# Nanobody mutations against archaeal ribosomal protein eL18

The target was the archaeal large ribosomal subunit protein eL18.

Target sequence: MNLLRLKLIKFLKKKSKENDAPIWMSVAKFLERPRIVNVGKISRLTKDGDLVIVPGKVLGGGSINHNVIVGAYNFSEKARRKINEAGGKALSLEEFINLYPKGSRVLVIGG

Starting nanobody, numbered sequentially along the chain: QVQLVESGGGLVQAGGSLRLSCAASESISSFQAMGWFRQAPGPEREFVATISMSDGNTYYRNSVKGRFTISRDNAKNTVYLQMNNMKPEDTAVYYCAAIRDHLTFSPEFFDYWGQGTQVTVSS

Structure prediction before any mutation:
């Protein structure tokens, strides 16, 4: 496990405690073994306007044609483009938590 | 149709213990997550505990961490909530819930709900 990922895991555990938000603890635990999720799976499991965390990498496989705000450890360039073109956002986990610190109404995909 | 049936509720003295069970009508491994929520007199169901079915990891609200334990028995299609060192503020109707496709901590996303079991903690 690389140093950057370890620092992110510690940050998530801290945010979970600070915000009484068990979702960040769940993301921290999943990042010990990061998931790989294609945008097609995100599309099938979400509705327009949903807030989603992928505790891992998002790849560009499949299609997405509705607005989803996605936070992830990493995105392929294809995945970022497809999410943006569908009207959504591809955010780092830090950016996502700054916007949604309590994790209310957030779905975790990848697990 | 999926059915969840809670049992094990009742009256307990402060400091006591209860164990809740939630029996599912299908394999619990078919869900992404199962969890417990509770509703006291007040505005909403609050998250208590969740177990992720893919890896068995458990998550708790801060106020019950260290006192409550969620666990599962796949062979019996049952999820448990062991509640130790109970306090009057734990008094609520406890609901078992399941979601097929996501891990979440927000009650509005859970697909299946039990009817609830009353837990009352006297001082």
């Amino acid at each position: 496990m690389n140093l950057l990922r370890l620092k992110l895991i510690k940050f998530l555990k801290k945010k979970s405690k600070e915000n009484d938000a068990p979702i960040w603890m769940s993301v921290a635990k999943f990042l010990e073994r990061p998931r790989i999720v294609n945008v097609g799976k995100i599309s099938r499991l979400t509705k327009d306007g949903d807030l989603v965390i992928v505790p891992g990498k998002v790849l560009g496989g499949g299609s997405i044609n509705h607005n989803v705000i996605v936070g992830a450890y990493n995105f392929s360039e294809k995945a970022r483009r497809k999410i943006n073109e569908a009207g959504g956002k591809a955010l780092s986990l830090e950016e996502f938590i700054n916007l949604y610190p309590k994790g209310s109404r957030v779905l975790v995909i990848g697990g | 149709q999926v059915q969840l049936v809670e049992s094990g509720g009742g009256l307990v003295q402060a400091g006591g213990s209860l164990r809740l069970s939630c029996a599912a009508s299908e394999s619990i491994s078919s869900f992404q997550a199962m969890g417990w929520f509770r509703q006291a007199p007040g505005p909403e169901r609050e998250f208590v505990a969740t177990i992720s079915m893919s890896d068995g990891n458990t998550y708790y609200r801060n106020s019950v961490k260290g006192r409550f334990t969620i666990s599962r028995d796949n062979a019996k299609n049952t999820v448990y909530l062991q509640m130790n060192n109970m306090k009057p503020e734990d008094t609520a109707v406890y609901y078992c819930a399941a979601i097929r496709d996501h891990l979440t901590f927000s009650p509005e996303f859970f697909d299946y709900w039990g009817q609830g079991t009353q837990v009352t903690v006297s001082s």

All structures were modeled, so every effect on binding is a prediction rather than a measurement.

## Candidate 1: p.Tyr59Trp, p.Asp101Lys, p.Leu103Tyr, p.Thr104Ile

The starting nanobody was the first parent. Its CDR2 Tyr59 lay against target Met25, Ser26 and Lys29. In CDR3, Asp101 touched target Leu45, Leu103 met Phe30 and paired backbones with Val108, and Thr104 hydrogen-bonded to the Val106 backbone. With all four replaced, predicted affinity was far lower. No reliable pose emerged, leaving the cause unresolved.

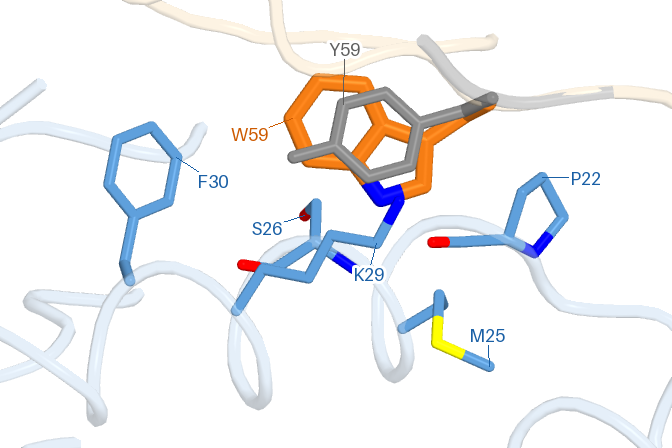
p.Tyr59Trp overlaid on the parent's pose near target Met25, Ser26 and Lys29 (old side chain gray, new orange, target blue). Dashes in these pictures mark polar contacts in a single prediction; the discussion ignores those that don't recur across predictions.

## Candidate 2: p.Ser54Arg, p.Thr58Trp, p.Tyr59Gly, p.Phe109Val

Besides Tyr59, these mutations replaced Ser54, which lacked stable contacts, Thr58, whose backbone bonded to target Lys29, and CDR3 Phe109, which rested on target Arg105 and Leu107. The candidate scored far below the parent. Val109 kept both partners, but Trp58 only packed against Lys29 and Gly59 made no lasting contact, suggesting a weakened CDR2 grip on the target helix.

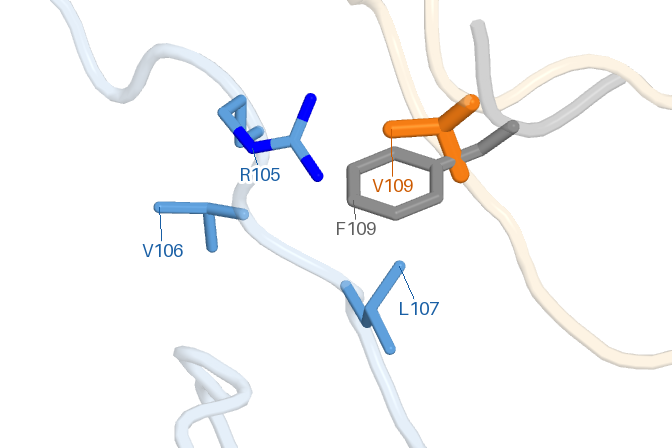
p.Phe109Val beside target Arg105, Val106 and Leu107.

## Candidate 3: p.Asp101Asn, p.Leu103Thr, p.Phe105Thr, p.Phe109Trp

Asp101, Leu103 and Phe109 changed alongside binder Phe105, which covered target Pro22, Ile23 and Ser26. Predicted affinity decreased. The nanobody adopted another pose, with Thr105 on target Leu45 and Trp109 in a patch including Phe30 and Val108. Shrinking two hydrophobic anchors while enlarging a third may have favored the rearrangement.

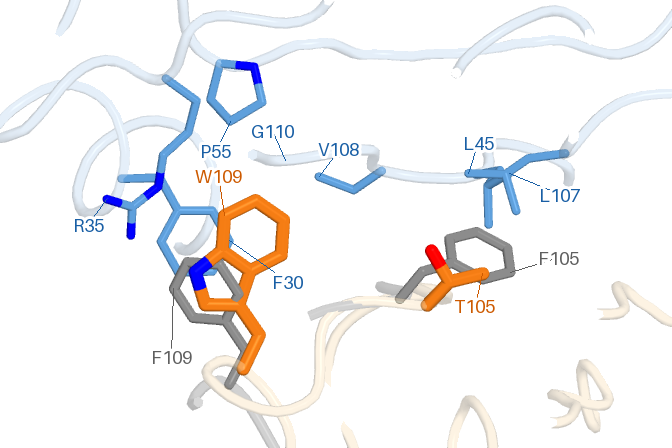
p.Phe109Trp and p.Phe105Thr near target Phe30, Leu45 and Val108, with the parent overlaid on the new pose.

## Candidate 4: p.Phe109Tyr

A hydroxyl was added to the binder ring contacting target Arg105 and Leu107. The calculation strongly disfavored it. Tyr109 kept both partners and binder Thr104 gained contact with Leu107, so the contacts did not explain the loss.

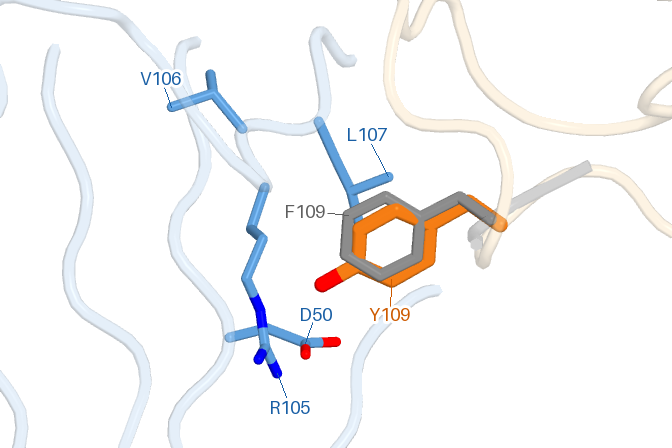
p.Phe109Tyr near target Asp50, Arg105 and Leu107.

## Candidate 5: p.Tyr59Met, p.Leu103Phe

Tyr59, on the target's Met25–Lys29 stretch, became methionine, and Leu103, against target Phe30, became phenylalanine. The pair was predicted to be very harmful. Phe103 added packing on target Val108, while Met59 exchanged Lys29 for Pro22. Binder His102 lost its bond to the target Leu45 backbone, and framework Asn62 its packing on Asp20. A flexible methionine may have supported the interface less well than a ring.

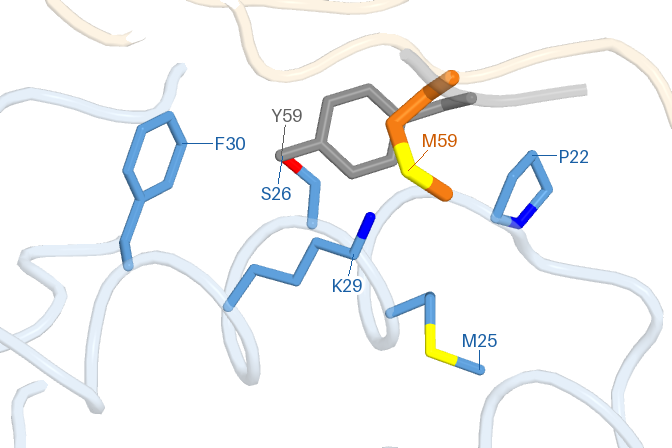
p.Tyr59Met near target Pro22, Met25, Ser26 and Lys29.

## Candidate 6: p.Asp111Lys

This mutation reversed the charge of a CDR3 residue with no stable target contact. Predicted affinity increased, and the candidate became the parent. Lys111 also stayed clear of the target. Binder Thr104 gained packing on target Leu107, but it had done so in candidate 4 too, so an indirect effect on the loop was only a conjecture.

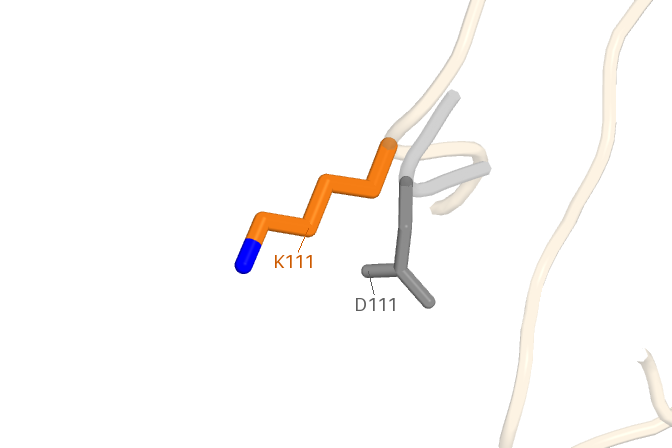
p.Asp111Lys, with no target residue close enough to draw.

## Candidate 7: p.Gln32His, p.Asn57Glu, p.His102Thr, p.Phe109Val

CDR1 Gln32 grazed target Gly111, CDR2 Asn57 touched Lys29, and His102 bonded to the Leu45 backbone while packing against Leu45, Leu107 and Ile109. Replacing these and Phe109 gave a much lower predicted affinity. Glu57 formed a salt bridge with target Lys29, but Thr102 no longer reached Leu45. The smaller CDR3 side chains probably cost more than the charge pair supplied.

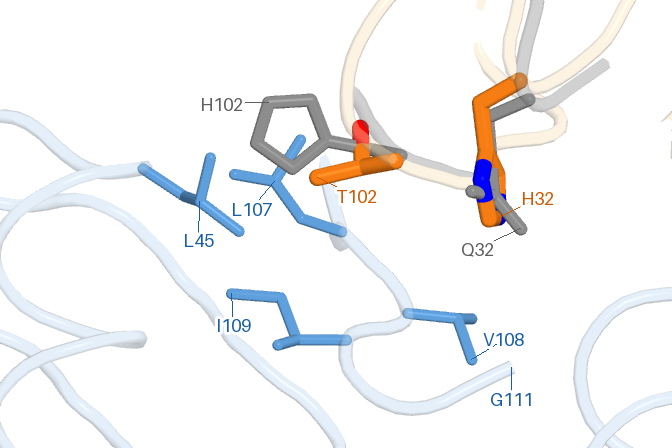
p.His102Thr and p.Gln32His near target Leu45, Leu107, Ile109 and Gly111.

## Candidate 8: p.His102Tyr, p.Leu103Phe

Larger aromatics replaced His102, beside target Leu45, and Leu103, beside target Phe30. The candidate scored above the parent and succeeded it. Tyr102 packed on target Leu45 and Leu107 without the former hydrogen bond. Phe103 retained the backbone pairing and spanned target Ile23, Ser26, Phe30 and Val108, plausibly filling the space between helix and strand better. Neither mutation was isolated, but the result cast further suspicion on Met59 in candidate 5.

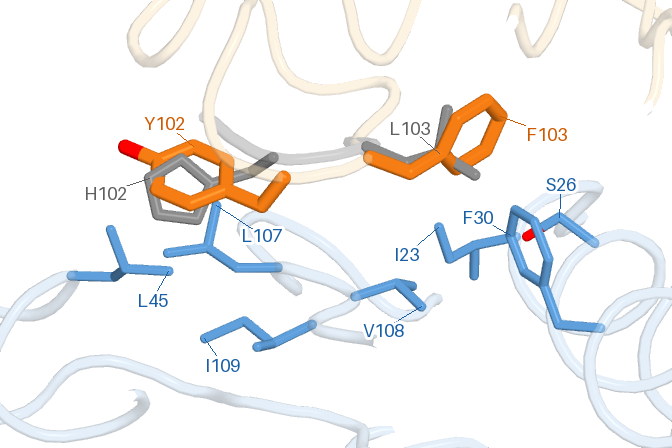
p.Leu103Phe and p.His102Tyr among target Ile23, Phe30, Leu45, Leu107 and Val108.

## Candidate 9: p.Tyr59Lys, p.Phe103Tyr, p.Phe105Trp, p.Phe109Asp

Four binder rings were exchanged: Tyr59 on the target helix, Phe103 between helix and strand, Phe105 on target Pro22 and Ile23, and Phe109 on target Arg105 and Leu107. Predicted affinity decreased sharply, and the complex could not be modeled with confidence. Charges at two packing positions and extra bulk at the others were all plausible causes.

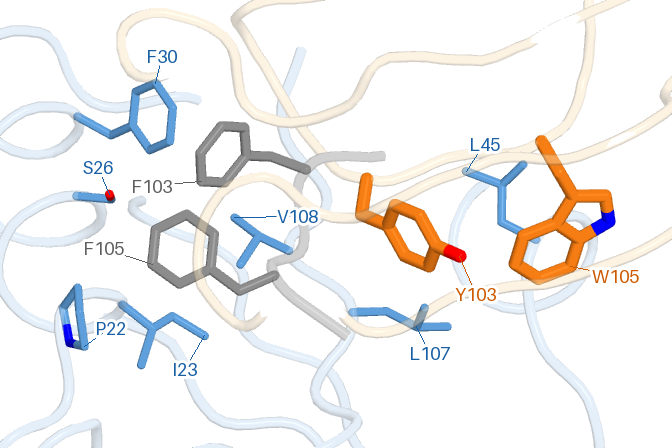
p.Phe103Tyr and p.Phe105Trp near target Pro22, Ile23, Phe30 and Val108.

## Candidate 10: p.Gln32Lys, p.Asn57Tyr, p.Phe105Leu, p.Glu108Thr

In this parent, Gln32 had no stable contact, Asn57 brushed target Lys29, Phe105 covered Pro22 and Ile23, and Glu108 formed a salt bridge with Arg105. The calculation favored the four mutations, which were carried forward. Tyr57 packed against target Lys29, Leu105 kept both partners, Thr108 hydrogen-bonded to Arg105, and Lys32 remained unengaged. A ring against the lysine's aliphatic stem may have helped offset the lost salt bridge and the hydrogen bonds lost from binder Asn62 and Ser106, though individual contributions were not separated.

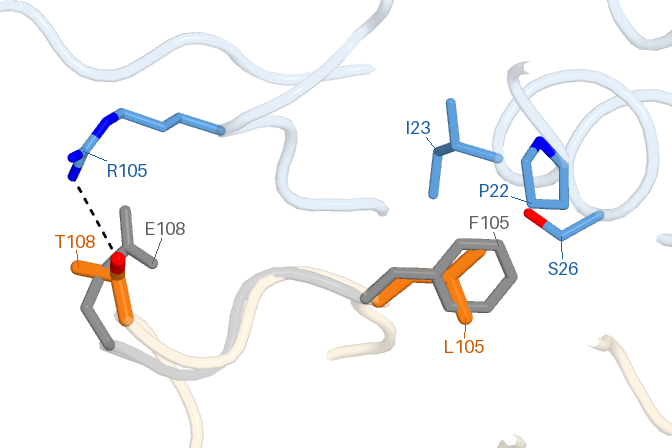
p.Phe105Leu and p.Glu108Thr near target Pro22, Ile23 and Arg105.

## Candidate 11: p.Ser52Val, p.Tyr57Trp, p.Tyr59Ser, p.Ser106Asp

Binder Ser52 skimmed target Phe30, Tyr57 lay on Lys29, Tyr59 on Met25 and Ser26, and Ser106 bonded to the Ser104 backbone. Their joint replacement scored far below the parent and yielded no dependable pose. Removing the Tyr59 ring or placing a carboxylate near backbone carbonyls could have contributed.

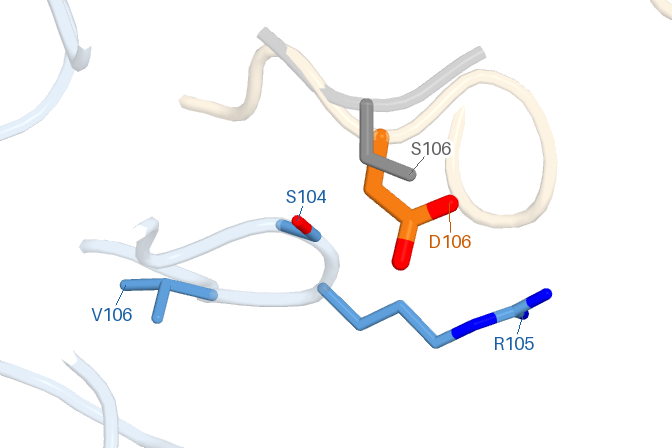
p.Ser106Asp overlaid on the parent's pose near target Ser104, Arg105 and Val106.

## Candidate 12: p.Ser54Trp

Tryptophan replaced a small CDR2 residue that lightly touched target Phe30 and Gly111. This was predicted to be strongly harmful, although Trp54 reached target Arg35 and Gly110 and binder Asn62 regained its bond to Asp20. The contacts did not account for the decrease; crowding was one possibility.

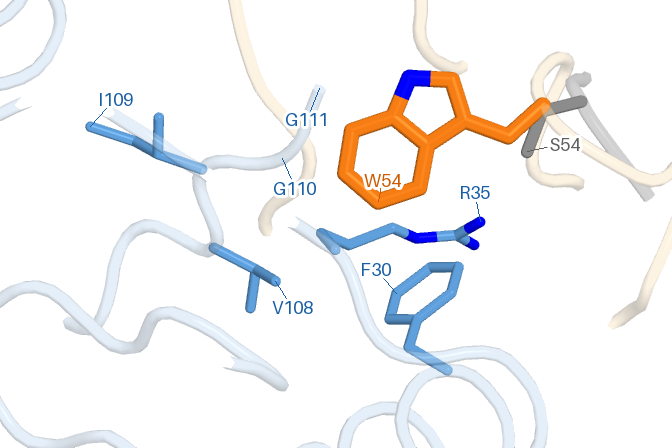
p.Ser54Trp near target Phe30, Arg35, Gly110 and Gly111.

## Candidate 13: p.Ser54Thr, p.Tyr102His, p.Phe103Arg, p.Phe109Leu

Ser54 changed together with Tyr102 and Phe109, which both contacted target Leu107, and Phe103, which sat against Ile23 and Phe30. Predicted affinity was much lower. In an altered pose, His102 occupied the former Phe103 site and Arg103 moved onto target Leu107. The largely hydrophobic site probably accommodated arginine poorly.

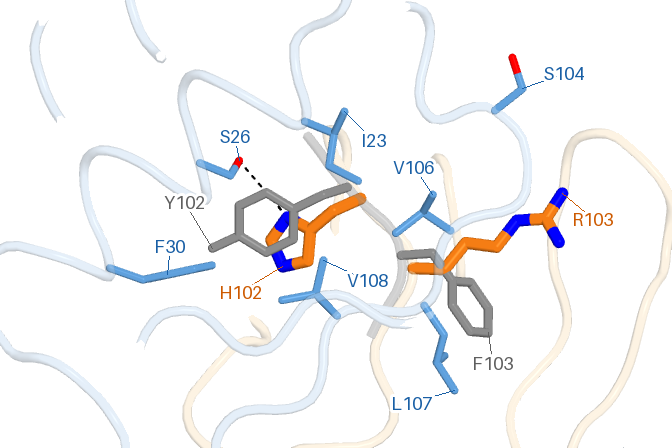
p.Phe103Arg and p.Tyr102His near target Ile23, Phe30, Leu107 and Val108, with the parent overlaid on the new pose.

## Candidate 14: p.Tyr102Arg

Arginine replaced the binder tyrosine lying on target Leu45 and Leu107. The mutation was predicted to be harmless but offered no clear gain, so the parent was retained. Arg102 contacted both leucines and bonded to the Leu45 backbone, suggesting that a long side chain with a polar tip could substitute for the ring.

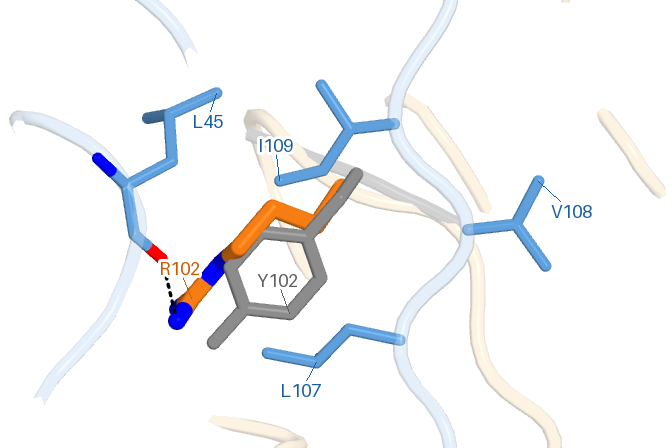
p.Tyr102Arg beside target Leu45, Leu107 and Ile109.

## Candidate 15: p.Tyr57Gln, p.Phe103Leu

Rings were removed from binder Tyr57, on target Lys29, and Phe103, between the target helix and strand. Predicted affinity decreased steeply. The pose shifted, leaving Gln57 in faint contact with target Lys47 and Asp50, and Leu103 on Leu107. Backbone pairing with target Val108 persisted, so it seemed insufficient to fix the orientation.

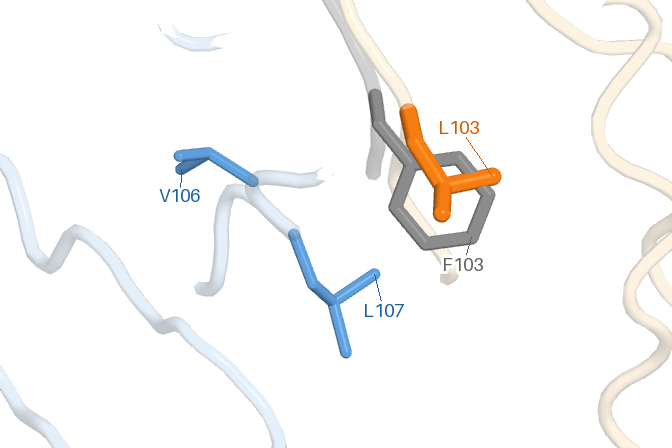
p.Phe103Leu near target Val106 and Leu107, with the parent overlaid on the new pose.

## Candidate 16: p.Thr104Val, p.Leu105Glu, p.Ser106Arg, p.Phe109Tyr

Binder Thr104 and Ser106 bonded to the target backbone at Val106 and Ser104, Leu105 covered Pro22 and Ile23, and Phe109 met Arg105 and Leu107. Mutating all four was heavily disfavored by the calculation, which produced no credible pose. Two bonding hydroxyls were gone and a charge replaced a hydrophobic anchor, any of which may have mattered.

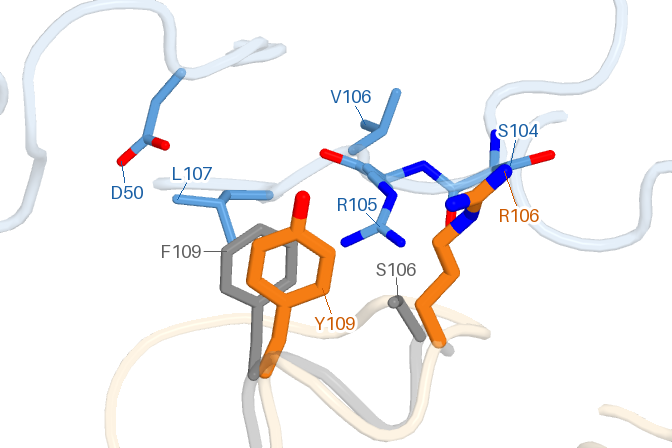
p.Phe109Tyr and p.Ser106Arg overlaid on the parent's pose near target Asp50, Ser104, Arg105 and Leu107.

## Candidate 17: p.Tyr57Val, p.Tyr59Trp, p.Thr108Ala, p.Phe109Tyr

These mutations altered both CDR2 tyrosines on the target helix, along with Thr108 and Phe109 at target Arg105. The candidate scored far below the parent. Val57 and Trp59 still packed on the helix and Tyr109 bonded to target Asp50, but Ala108 could not hydrogen-bond to Arg105. Tyr109, already disfavored alone, was a likely contributor despite its new bond.

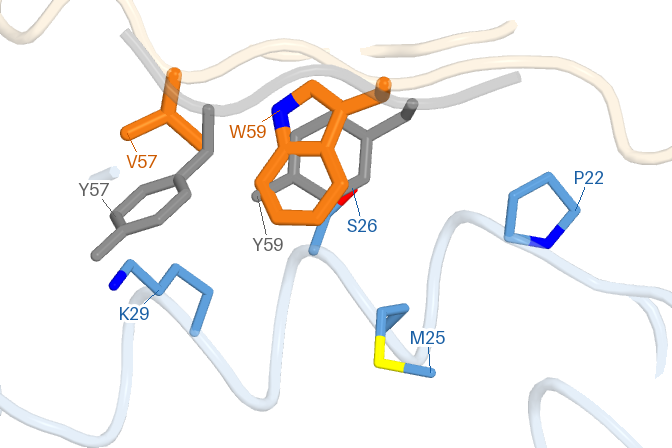
p.Tyr59Trp and p.Tyr57Val near target Met25, Ser26 and Lys29.

## Candidate 18: p.Tyr102Phe

The hydroxyl was removed from the binder ring on target Leu45 and Leu107. Predicted affinity was far lower. Phe102 moved to target Ile23, Ser26, Phe30 and Val108, the site Phe103 had held. A polar tip may have helped keep residue 102 out of that hydrophobic site, consistent with the tolerance of arginine.

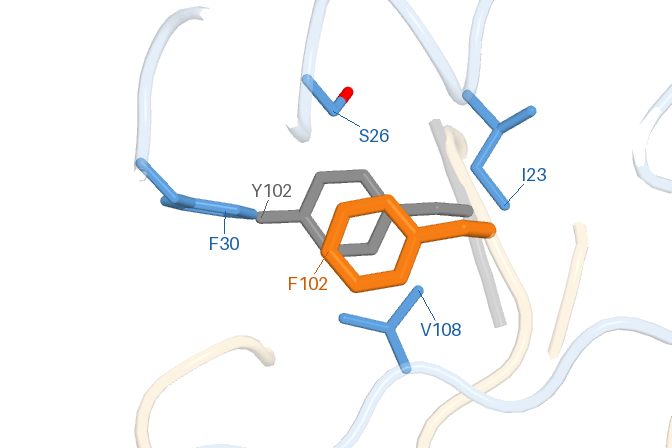
p.Tyr102Phe near target Ile23, Ser26, Phe30 and Val108, with the parent overlaid on the new pose.

## Final design and target preferences

Candidate 10 was the best design, with a confidently modeled interface and a predicted affinity far higher than that of the starting nanobody. It carried p.Gln32Lys, p.Asn57Tyr, p.His102Tyr, p.Leu103Phe, p.Phe105Leu, p.Glu108Thr and p.Asp111Lys.

Final sequence: QVQLVESGGGLVQAGGSLRLSCAASESISSFKAMGWFRQAPGPEREFVATISMSDGYTYYRNSVKGRFTISRDNAKNTVYLQMNNMKPEDTAVYYCAAIRDYFTLSPTFFKYWGQGTQVTVSS

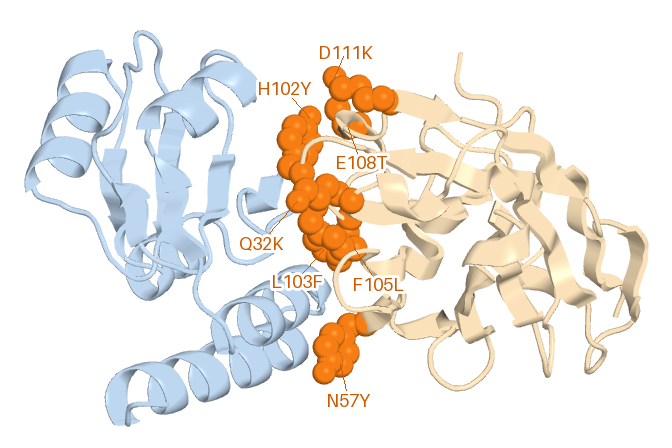
The final complex, with the target pale blue, the binder pale orange and mutated side chains as orange spheres.

The predictions favored a CDR3 that paired with the target backbone at Val108 and filled the neighboring hydrophobic surface. Binder Phe103 occupied the site around target Ile23 and Phe30, Leu105 covered Pro22 and Ile23, and Phe109 lay on Arg105 and Leu107. Binder position 102, beside target Leu45, suited a large side chain with a polar tip, either tyrosine or arginine. Small hydroxyl residues at binder positions 104, 106 and 108 supplied hydrogen bonds to target Ser104–Val106, while CDR2 Tyr57 and Tyr59 covered the helix from Met25 to Lys29. Lysine was preferred to aspartate at binder position 111, without direct contact.

The clearest changes to avoid, each disfavored alone, were p.Ser54Trp, p.Tyr102Phe and p.Phe109Tyr. Every candidate that replaced binder Tyr59 or Thr104, or put a charge at position 103, 105 or 109, also scored lower, although always alongside other mutations.